Substitutions in a minibinder against a HAD family phosphatase

The target is a HAD family phosphatase from a Spirochaetales bacterium.

Target sequence: MKKEIRCVAFDFGGVLAYFITRETEEEMASLAQVDYDVFHDVMWSHRWELDLGEHTYRQYWENVLNGCNSPAKLDDVVDQLTHLDVTGFAKMNQKMLNWAKSLQDNSYRTIIISNMSPETYQALTVDSSWLSSFDEVIISGLIKINKPDPGIYEKAIRKAGVEPSQILFLDDVEKNIVGAEKMGINAHHFSDTDALLAELEANYPSLPRHALNDIDLPAPKDI

Starting binder: KKFFFSGEDDEEEEEVYMNLLEAAFLGFLMLVLPGKPPESHTVDELEGFKEEFKANREAYSKQFRVDLSDDDKIDLAFENLKKRLFG

Backbone model:
Amino acid sequence: MKKEIRCVAFDFGGVLAYFITRETEEEMASLAQVDYDVFHDVMWSHRWELDLGEHTYRQYWENVLNGCNSPAKLDDVVDQLTHLDVTGFAKMNQKMLNWAKSLQDNSYRTIIISNMSPETYQALTVDSSWLSSFDEVIISGLIKINKPDPGIYEKAIRKAGVEPSQILFLDDVEKNIVGAEKMGINAHHFSDTDALLAELEANYPSLPRHALNDIDLPAPKDI
Amino acid sequence: KKFFFSGEDDEEEEEVYMNLLEAAFLGFLMLVLPGKPPESHTVDELEGFKEEFKANREAYSKQFRVDLSDDDKIDLAFENLKKRLFG
């Protein structure tokens, strides 16, 4: 069945921006003087409270260092750890940003729905020309509701101002996709722009998709 | 351009706006005194920083992308942050 989409909702990390890399997490683990696998597991195990806005970055890193049994002193590393975390999500996917702008230019509503701390949001918006391509931004830490809790999707539906069946939601985390589908929102488990383009051609042909296409141009020259 | 979080739509939107103000204060404190936790300041020093925030609201509103036009809300956000930091 073809759906009449009027709003596209985007996750940030892994969709609009590239996800933090292993190399960056290895730098953090080195600062914490702990093994990567231990640091990785503990860092992400405390992410829920950070993204929910329950903890500051300082409280978050204190919990992470304690959970790792790190010998590092919090005051020696907290600023560097925070910087690496924030900048680790600051590399934008330009094709996705171009597509969001194209949607907005064609009278589709564009919304961000992100599990993200208030401090991370503030830091990422400092150089944020890309924010103008979005009609609404829903940040879990500001509303104190994380995906996949129904409350964040209820907020998104209200801000979209359309029926849930008229929203297409993109997220790279399957449980967030399932959460949106339970609310009647159409969802695409995002992996890359080629897979997204195929999904749009098959199921949402009325949505503009030109910005996602590697059209006949060669890779940009270094000249 | 208007801010995404203005606090004008309903109680939830005002709470979201207040959370952003608190985060902006925290970011401001980290900017002016890098490497020092906010808890290391006296209440009088923090009041001084709040007054600087208000006195330069146009510049900081742009820098932190938050509406700083309402002094009563700034004062309330500051009181909430102090409670989080000092218990």

All structures and shifts in binding described here are computed predictions, not measurements.

Trial 1. The change is Leu20→Ile in binder helix 1, where leucine rests against target Tyr121 and Leu142. With Leu20→Ile, predicted binding weakens relative to the starting design, which remains the baseline. The variant cannot be placed reliably on the target. Both residues are hydrophobic and equal in size, so shape probably matters: isoleucine branches nearer the backbone.

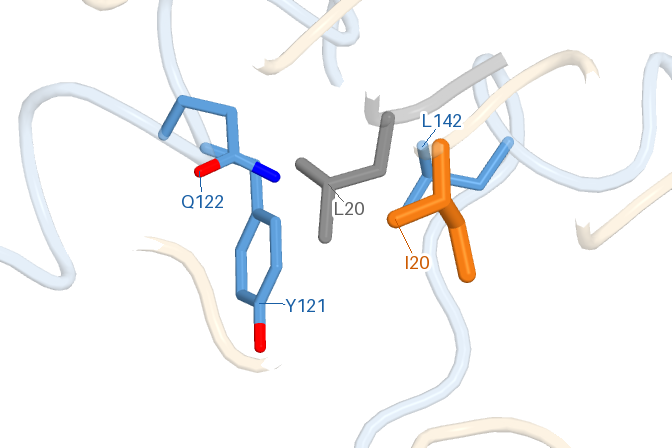
Leu20→Ile, with the old side chain in gray, the new one in orange and target Tyr121, Gln122 and Leu142 in blue. Here and below, any dashes link polar atoms that lie close in one sampled model; a bond that most other predictions lack is treated as absent in the text.

Trial 2. Leu26→Glu replaces a helix 1 residue that lies against target Glu119. Computationally, the binder carrying it compares unfavorably with the baseline. No dependable complex emerges, but a carboxylate beside Glu119 would plausibly exchange packing for charge repulsion.

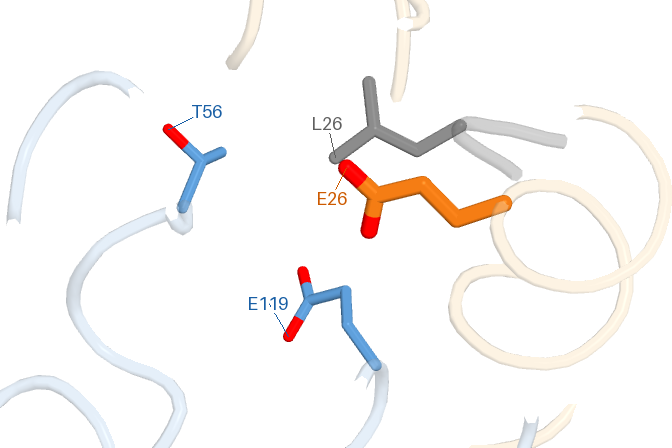
Leu26→Glu beside target Thr56 and Glu119.

Trial 3. Val16→Phe alters a helix 1 contact with target Leu142 and Ile143. In this variant, the modelled interaction is weakened. Its placement is uncertain; the aromatic ring may be too bulky to fit between the helix and this aliphatic patch.

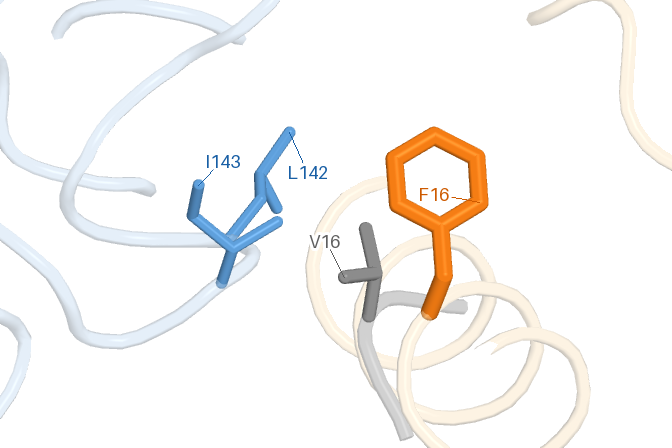
Val16→Phe with target Leu142 and Ile143.

Trial 4. Asp9→Gly, Asp10→Glu and Met30→Tyr come together. Binder loop residue Asp9 forms a salt bridge with target Lys159; in helix 1, Asp10 has no lasting contact and Met30 grazes target Asp79. For this combination, predicted binding is lower. The new contacts are unresolved. Removing the salt bridge is a possible cause, but the effects cannot be separated.

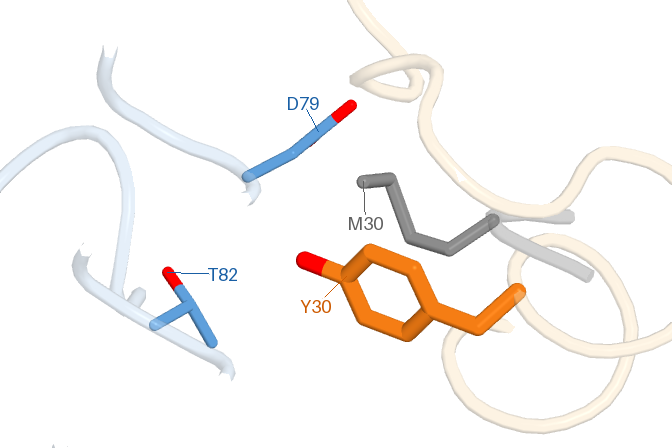
Met30→Tyr near target Asp79 and Thr82.

Trial 5. Leu26→Tyr puts an aromatic ring where leucine meets target Glu119. With this change, predicted binding holds about steady, and the baseline is kept. Tyr26 touches both Thr56 and Glu119 of the target, while binder Met30 gains contact with target Thr82 and binder Arg84 pairs with Glu119. The site seems to accommodate a larger neutral residue, though the added contacts bring no clear benefit.

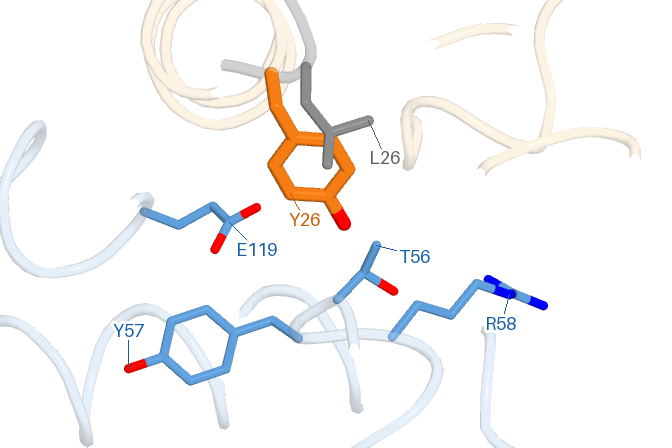
Leu26→Tyr among target Thr56, Tyr57, Arg58 and Glu119.

Trial 6. Glu15→Asp shortens a helix 1 side chain that only brushes target Leu142. Computationally, this binder fares worse than the baseline. It has no trustworthy bound arrangement, and so marginal a contact explains little. Aspartate's lower helix propensity may be responsible.

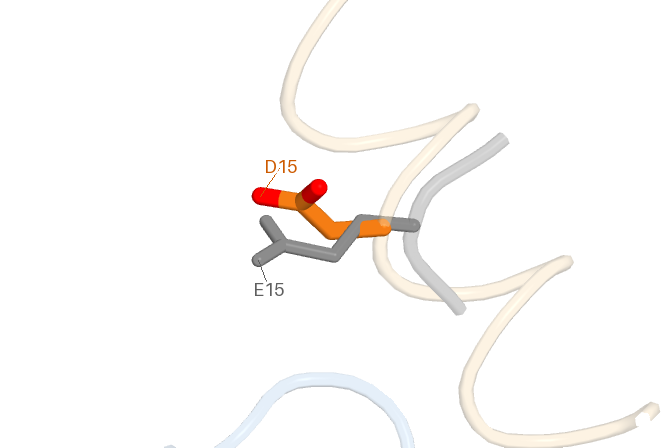
Glu15→Asp, with no target residue near enough to draw.

Trial 7. The changes are Phe4→Tyr, Met30→Gln and Arg84→Glu. Binder loop residue Phe4 nestles against target Leu131, Phe134, Asp135, Glu136 and Val137. Met30 grazes target Asp79, and Arg84 in helix 3 skims target Gly53, His55, Thr56 and Gln59. In this variant, the predicted interaction is weakened, and its geometry is unclear. Burying a hydroxyl at position 4 or reversing the charge at 84 could be costly, but neither is tested alone.

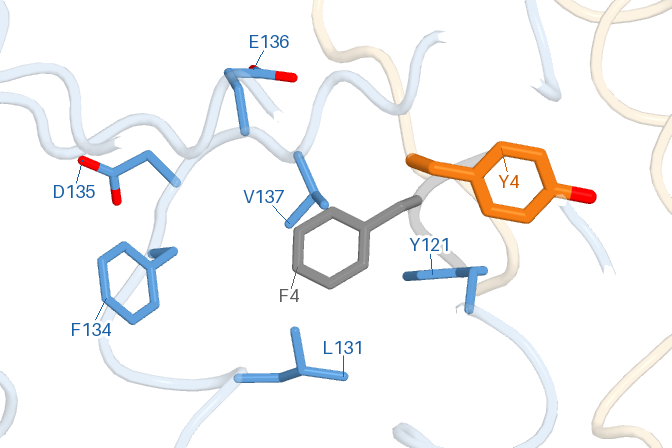
Phe4→Tyr with target Tyr121, Leu131 and Phe134 through Val137.

Trial 8. Leu26→Ile swaps the leucine against target Glu119 for its isomer. For Leu26→Ile, computed binding is lower, so the starting design is still the baseline. No reliable contacts can be assigned. Since leucine and tyrosine both serve here, branching next to the backbone may suit the helix or its packing poorly.

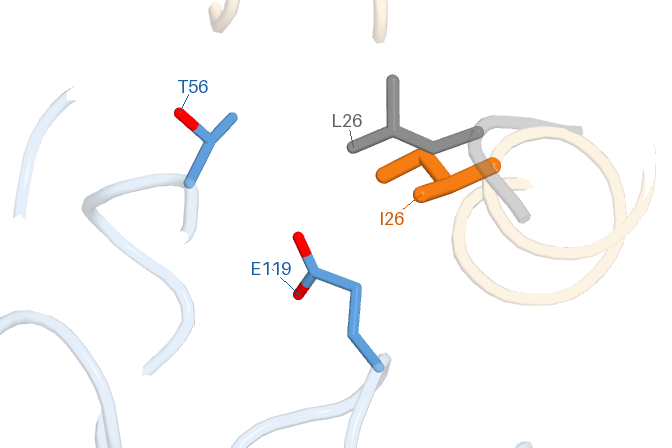
Leu26→Ile beside target Thr56 and Glu119.

Trial 9. Tyr17→Phe and Met30→Arg in helix 1 accompany Ala59→Leu in helix 2. Met30 lightly touches target Asp79, and the other two make no consistent contact. With these changes, predicted binding improves, and all three enter the baseline. Arg30 forms a salt bridge with target Glu119, while Phe17 and Leu59 find no steady partner. The binder shifts, and its Phe4 loses target Phe134, Asp135 and Glu136. The new charge pair is a plausible contributor, although it is not isolated.

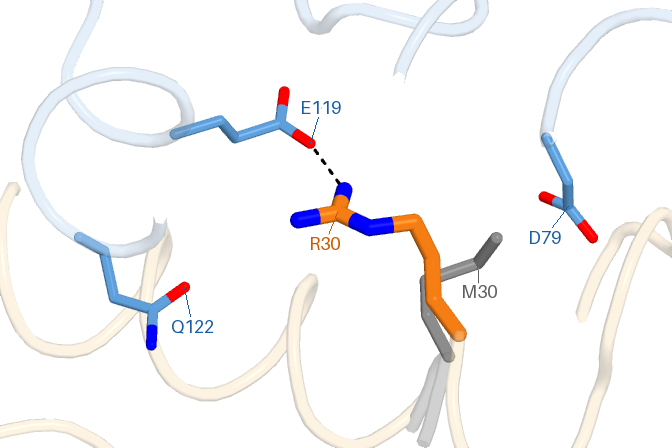
Met30→Arg with target Asp79, Glu119 and Gln122.

Trial 10. Ala23→Leu is paired with Arg65→His. Ala23 in helix 1 sits against target Pro118 and Glu119; binder loop residue Arg65 touches target Thr125 and hydrogen-bonds to its backbone. Computationally, this binder compares very unfavorably with the baseline and takes no well-defined position. Leucine may crowd a close approach, histidine may lack arginine's reach, or both.

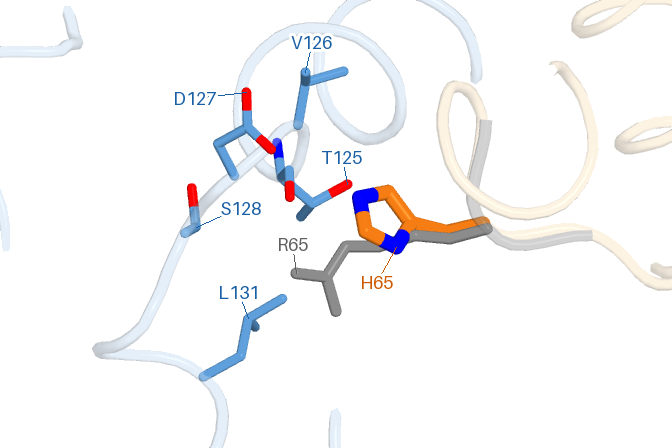
Arg65→His, laid onto the earlier design's pose, with target Thr125 through Ser128 and Leu131.

Trial 11. Val16→Ile and Gly27→Asn both fall in helix 1. Val16 contacts target Leu142 and Ile143, and Gly27 has no stable partner. In this variant, the predicted interaction is strengthened, and both changes carry forward. Ile16 keeps the same neighbors, while Asn27 hydrogen-bonds to target Gln122 and the backbone of Glu119. The gain could reflect these polar bonds, fuller packing without phenylalanine's bulk, or the two together.

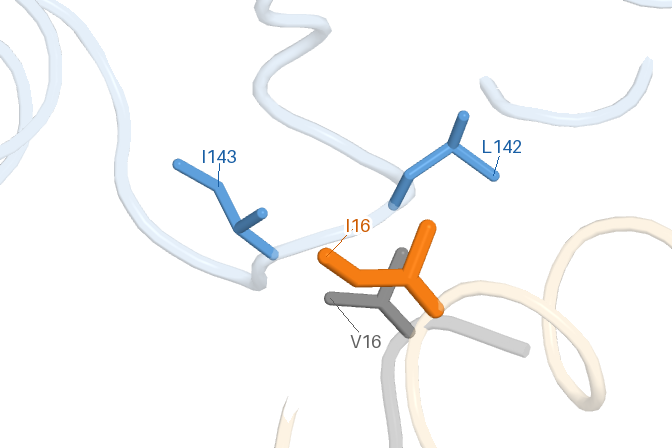
Val16→Ile with target Leu142 and Ile143.

Trial 12. Leu31→Lys places a charge at a helix 1 position with no persistent target contact. For Leu31→Lys, predicted binding is much higher, and the variant becomes the baseline. Lys31 has no steady contact either, but the binder repositions. Its Pro38 meets target Arg58, its Tyr60 meets target Val126, and its Gln63 hydrogen-bonds to the backbone of target Gln122, while the backbone of binder Phe64 loses a bond to Gln122. The effect appears indirect, and the contacts do not reveal why lysine causes the shift.

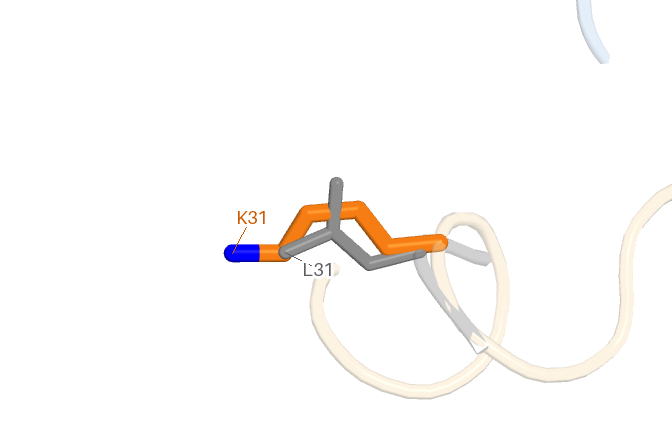
Leu31→Lys, with no target residue close enough to show.

Trial 13. Ala24→Leu, Leu26→Phe and Arg30→Lys all lie in helix 1. Ala24 touches target Gln122, Leu26 rests on target Thr56 and Glu119, and Arg30 leans on target Thr82 while pairing with Glu119. With these changes, predicted binding weakens sharply, and the baseline stands. No credible complex results. Crowding at 24 or a shorter cation at 30 may contribute; the earlier tolerance of tyrosine makes Phe26 a less obvious suspect without clearing it.

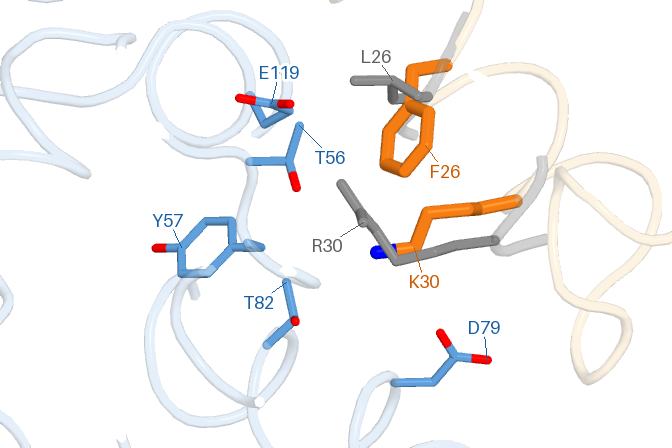
Arg30→Lys and Leu26→Phe with target Thr56, Tyr57, Asp79, Thr82 and Glu119.

Trial 14. Ser6→Asp, Pro37→Lys and Asp67→Asn alter binder loops. Only Pro37 has a regular contact, with target Arg58. Computationally, this binder fares far worse than the baseline. Lys37 still touches Arg58. Binder Lys2 gains a hydrogen bond to the backbone of target Asp135, and Phe4 gains target Leu131 and Phe134, but binder Arg30, Pro38 and Tyr60 lose target Thr82, Arg58 and Val126, respectively. Replacing a rigid proline with a cation beside arginine could be harmful, though the other changes may share the blame.

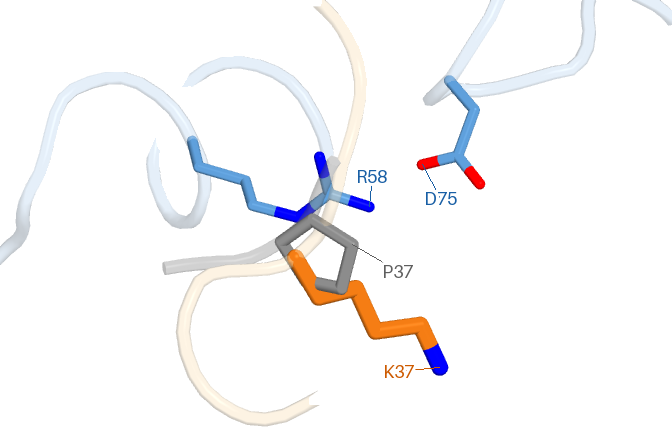
Pro37→Lys near target Arg58 and Asp75.

Trial 15. The changes are Ile16→Leu, Leu20→Asp and Gln63→Ser. In helix 1, Ile16 contacts target Leu142 and Ile143, and Leu20 contacts target Tyr121, Gln122 and Leu142. Gln63 in helix 2 hydrogen-bonds to target Gln122 and Thr125 and also touches Val126. In this variant, the modelled interaction is greatly weakened, and the changes are dropped. Its placement is unresolved. A charge in the hydrophobic patch and serine's short reach are likely liabilities, but no single cause is established.

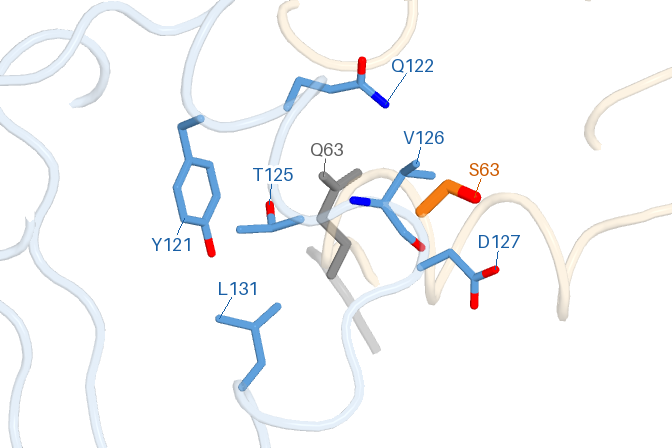
Gln63→Ser, laid onto the earlier design's pose, with target residues including Gln122, Thr125 and Val126.

The best design is the baseline from trial 12, carrying Val16→Ile, Tyr17→Phe, Gly27→Asn, Met30→Arg, Leu31→Lys and Ala59→Leu. Its interface is confidently modelled, and it is predicted to bind far better than the starting design.

Final binder: KKFFFSGEDDEEEEEIFMNLLEAAFLNFLRKVLPGKPPESHTVDELEGFKEEFKANRELYSKQFRVDLSDDDKIDLAFENLKKRLFG

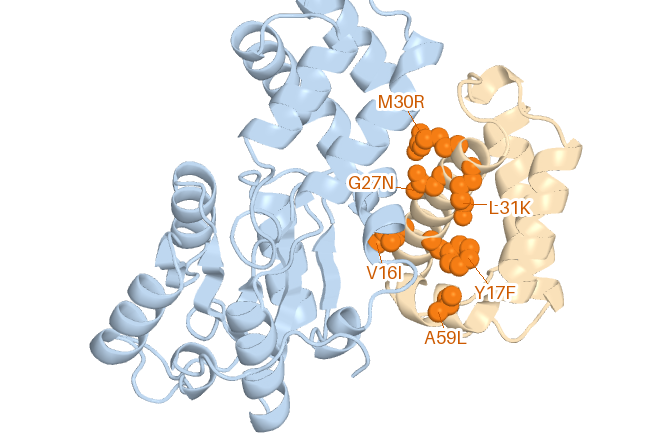
The final complex, with the target in pale blue, the binder in pale orange and side chains that differ from the start as orange spheres.

The predictions favor an interface carried by binder helix 1. Glu12 and Glu13 offer acidic groups to target Lys155, with Glu13 also reaching Lys159. Medium aliphatic residues, Ile16 and Leu20, cover the target patch of Tyr121, Leu142 and Ile143, and binder Asn19 bonds to the Leu142 backbone. Around target Pro118, Glu119 and Gln122, the favored binder has alanines at 23 and 24, leucine at 26 (tyrosine is tolerated in the starting design), a hydrogen-bonding Asn27 and a cationic Arg30. Lysine is strongly favored over leucine at 31 despite lacking a steady contact.

Beyond that helix, binder Gly35 bonds to target Asp79, Pro37 and Pro38 rest on target Arg58, and Leu59 and Tyr60 cover target Asp127 and Val126. Long polar side chains complete the interface: Gln63 bonds to target Gln122 and Thr125, and Arg65 to the target backbone at Leu131, Phe134 and Asp135.

As single changes, the predictions disfavor aspartate at 15, phenylalanine at 16, isoleucine at 20 or 26, and glutamate at 26. Combined changes suggest, less firmly, avoiding bulk at 23 and 24, an acid at 20, lysine at 37, and shorter side chains at 30, 63 and 65.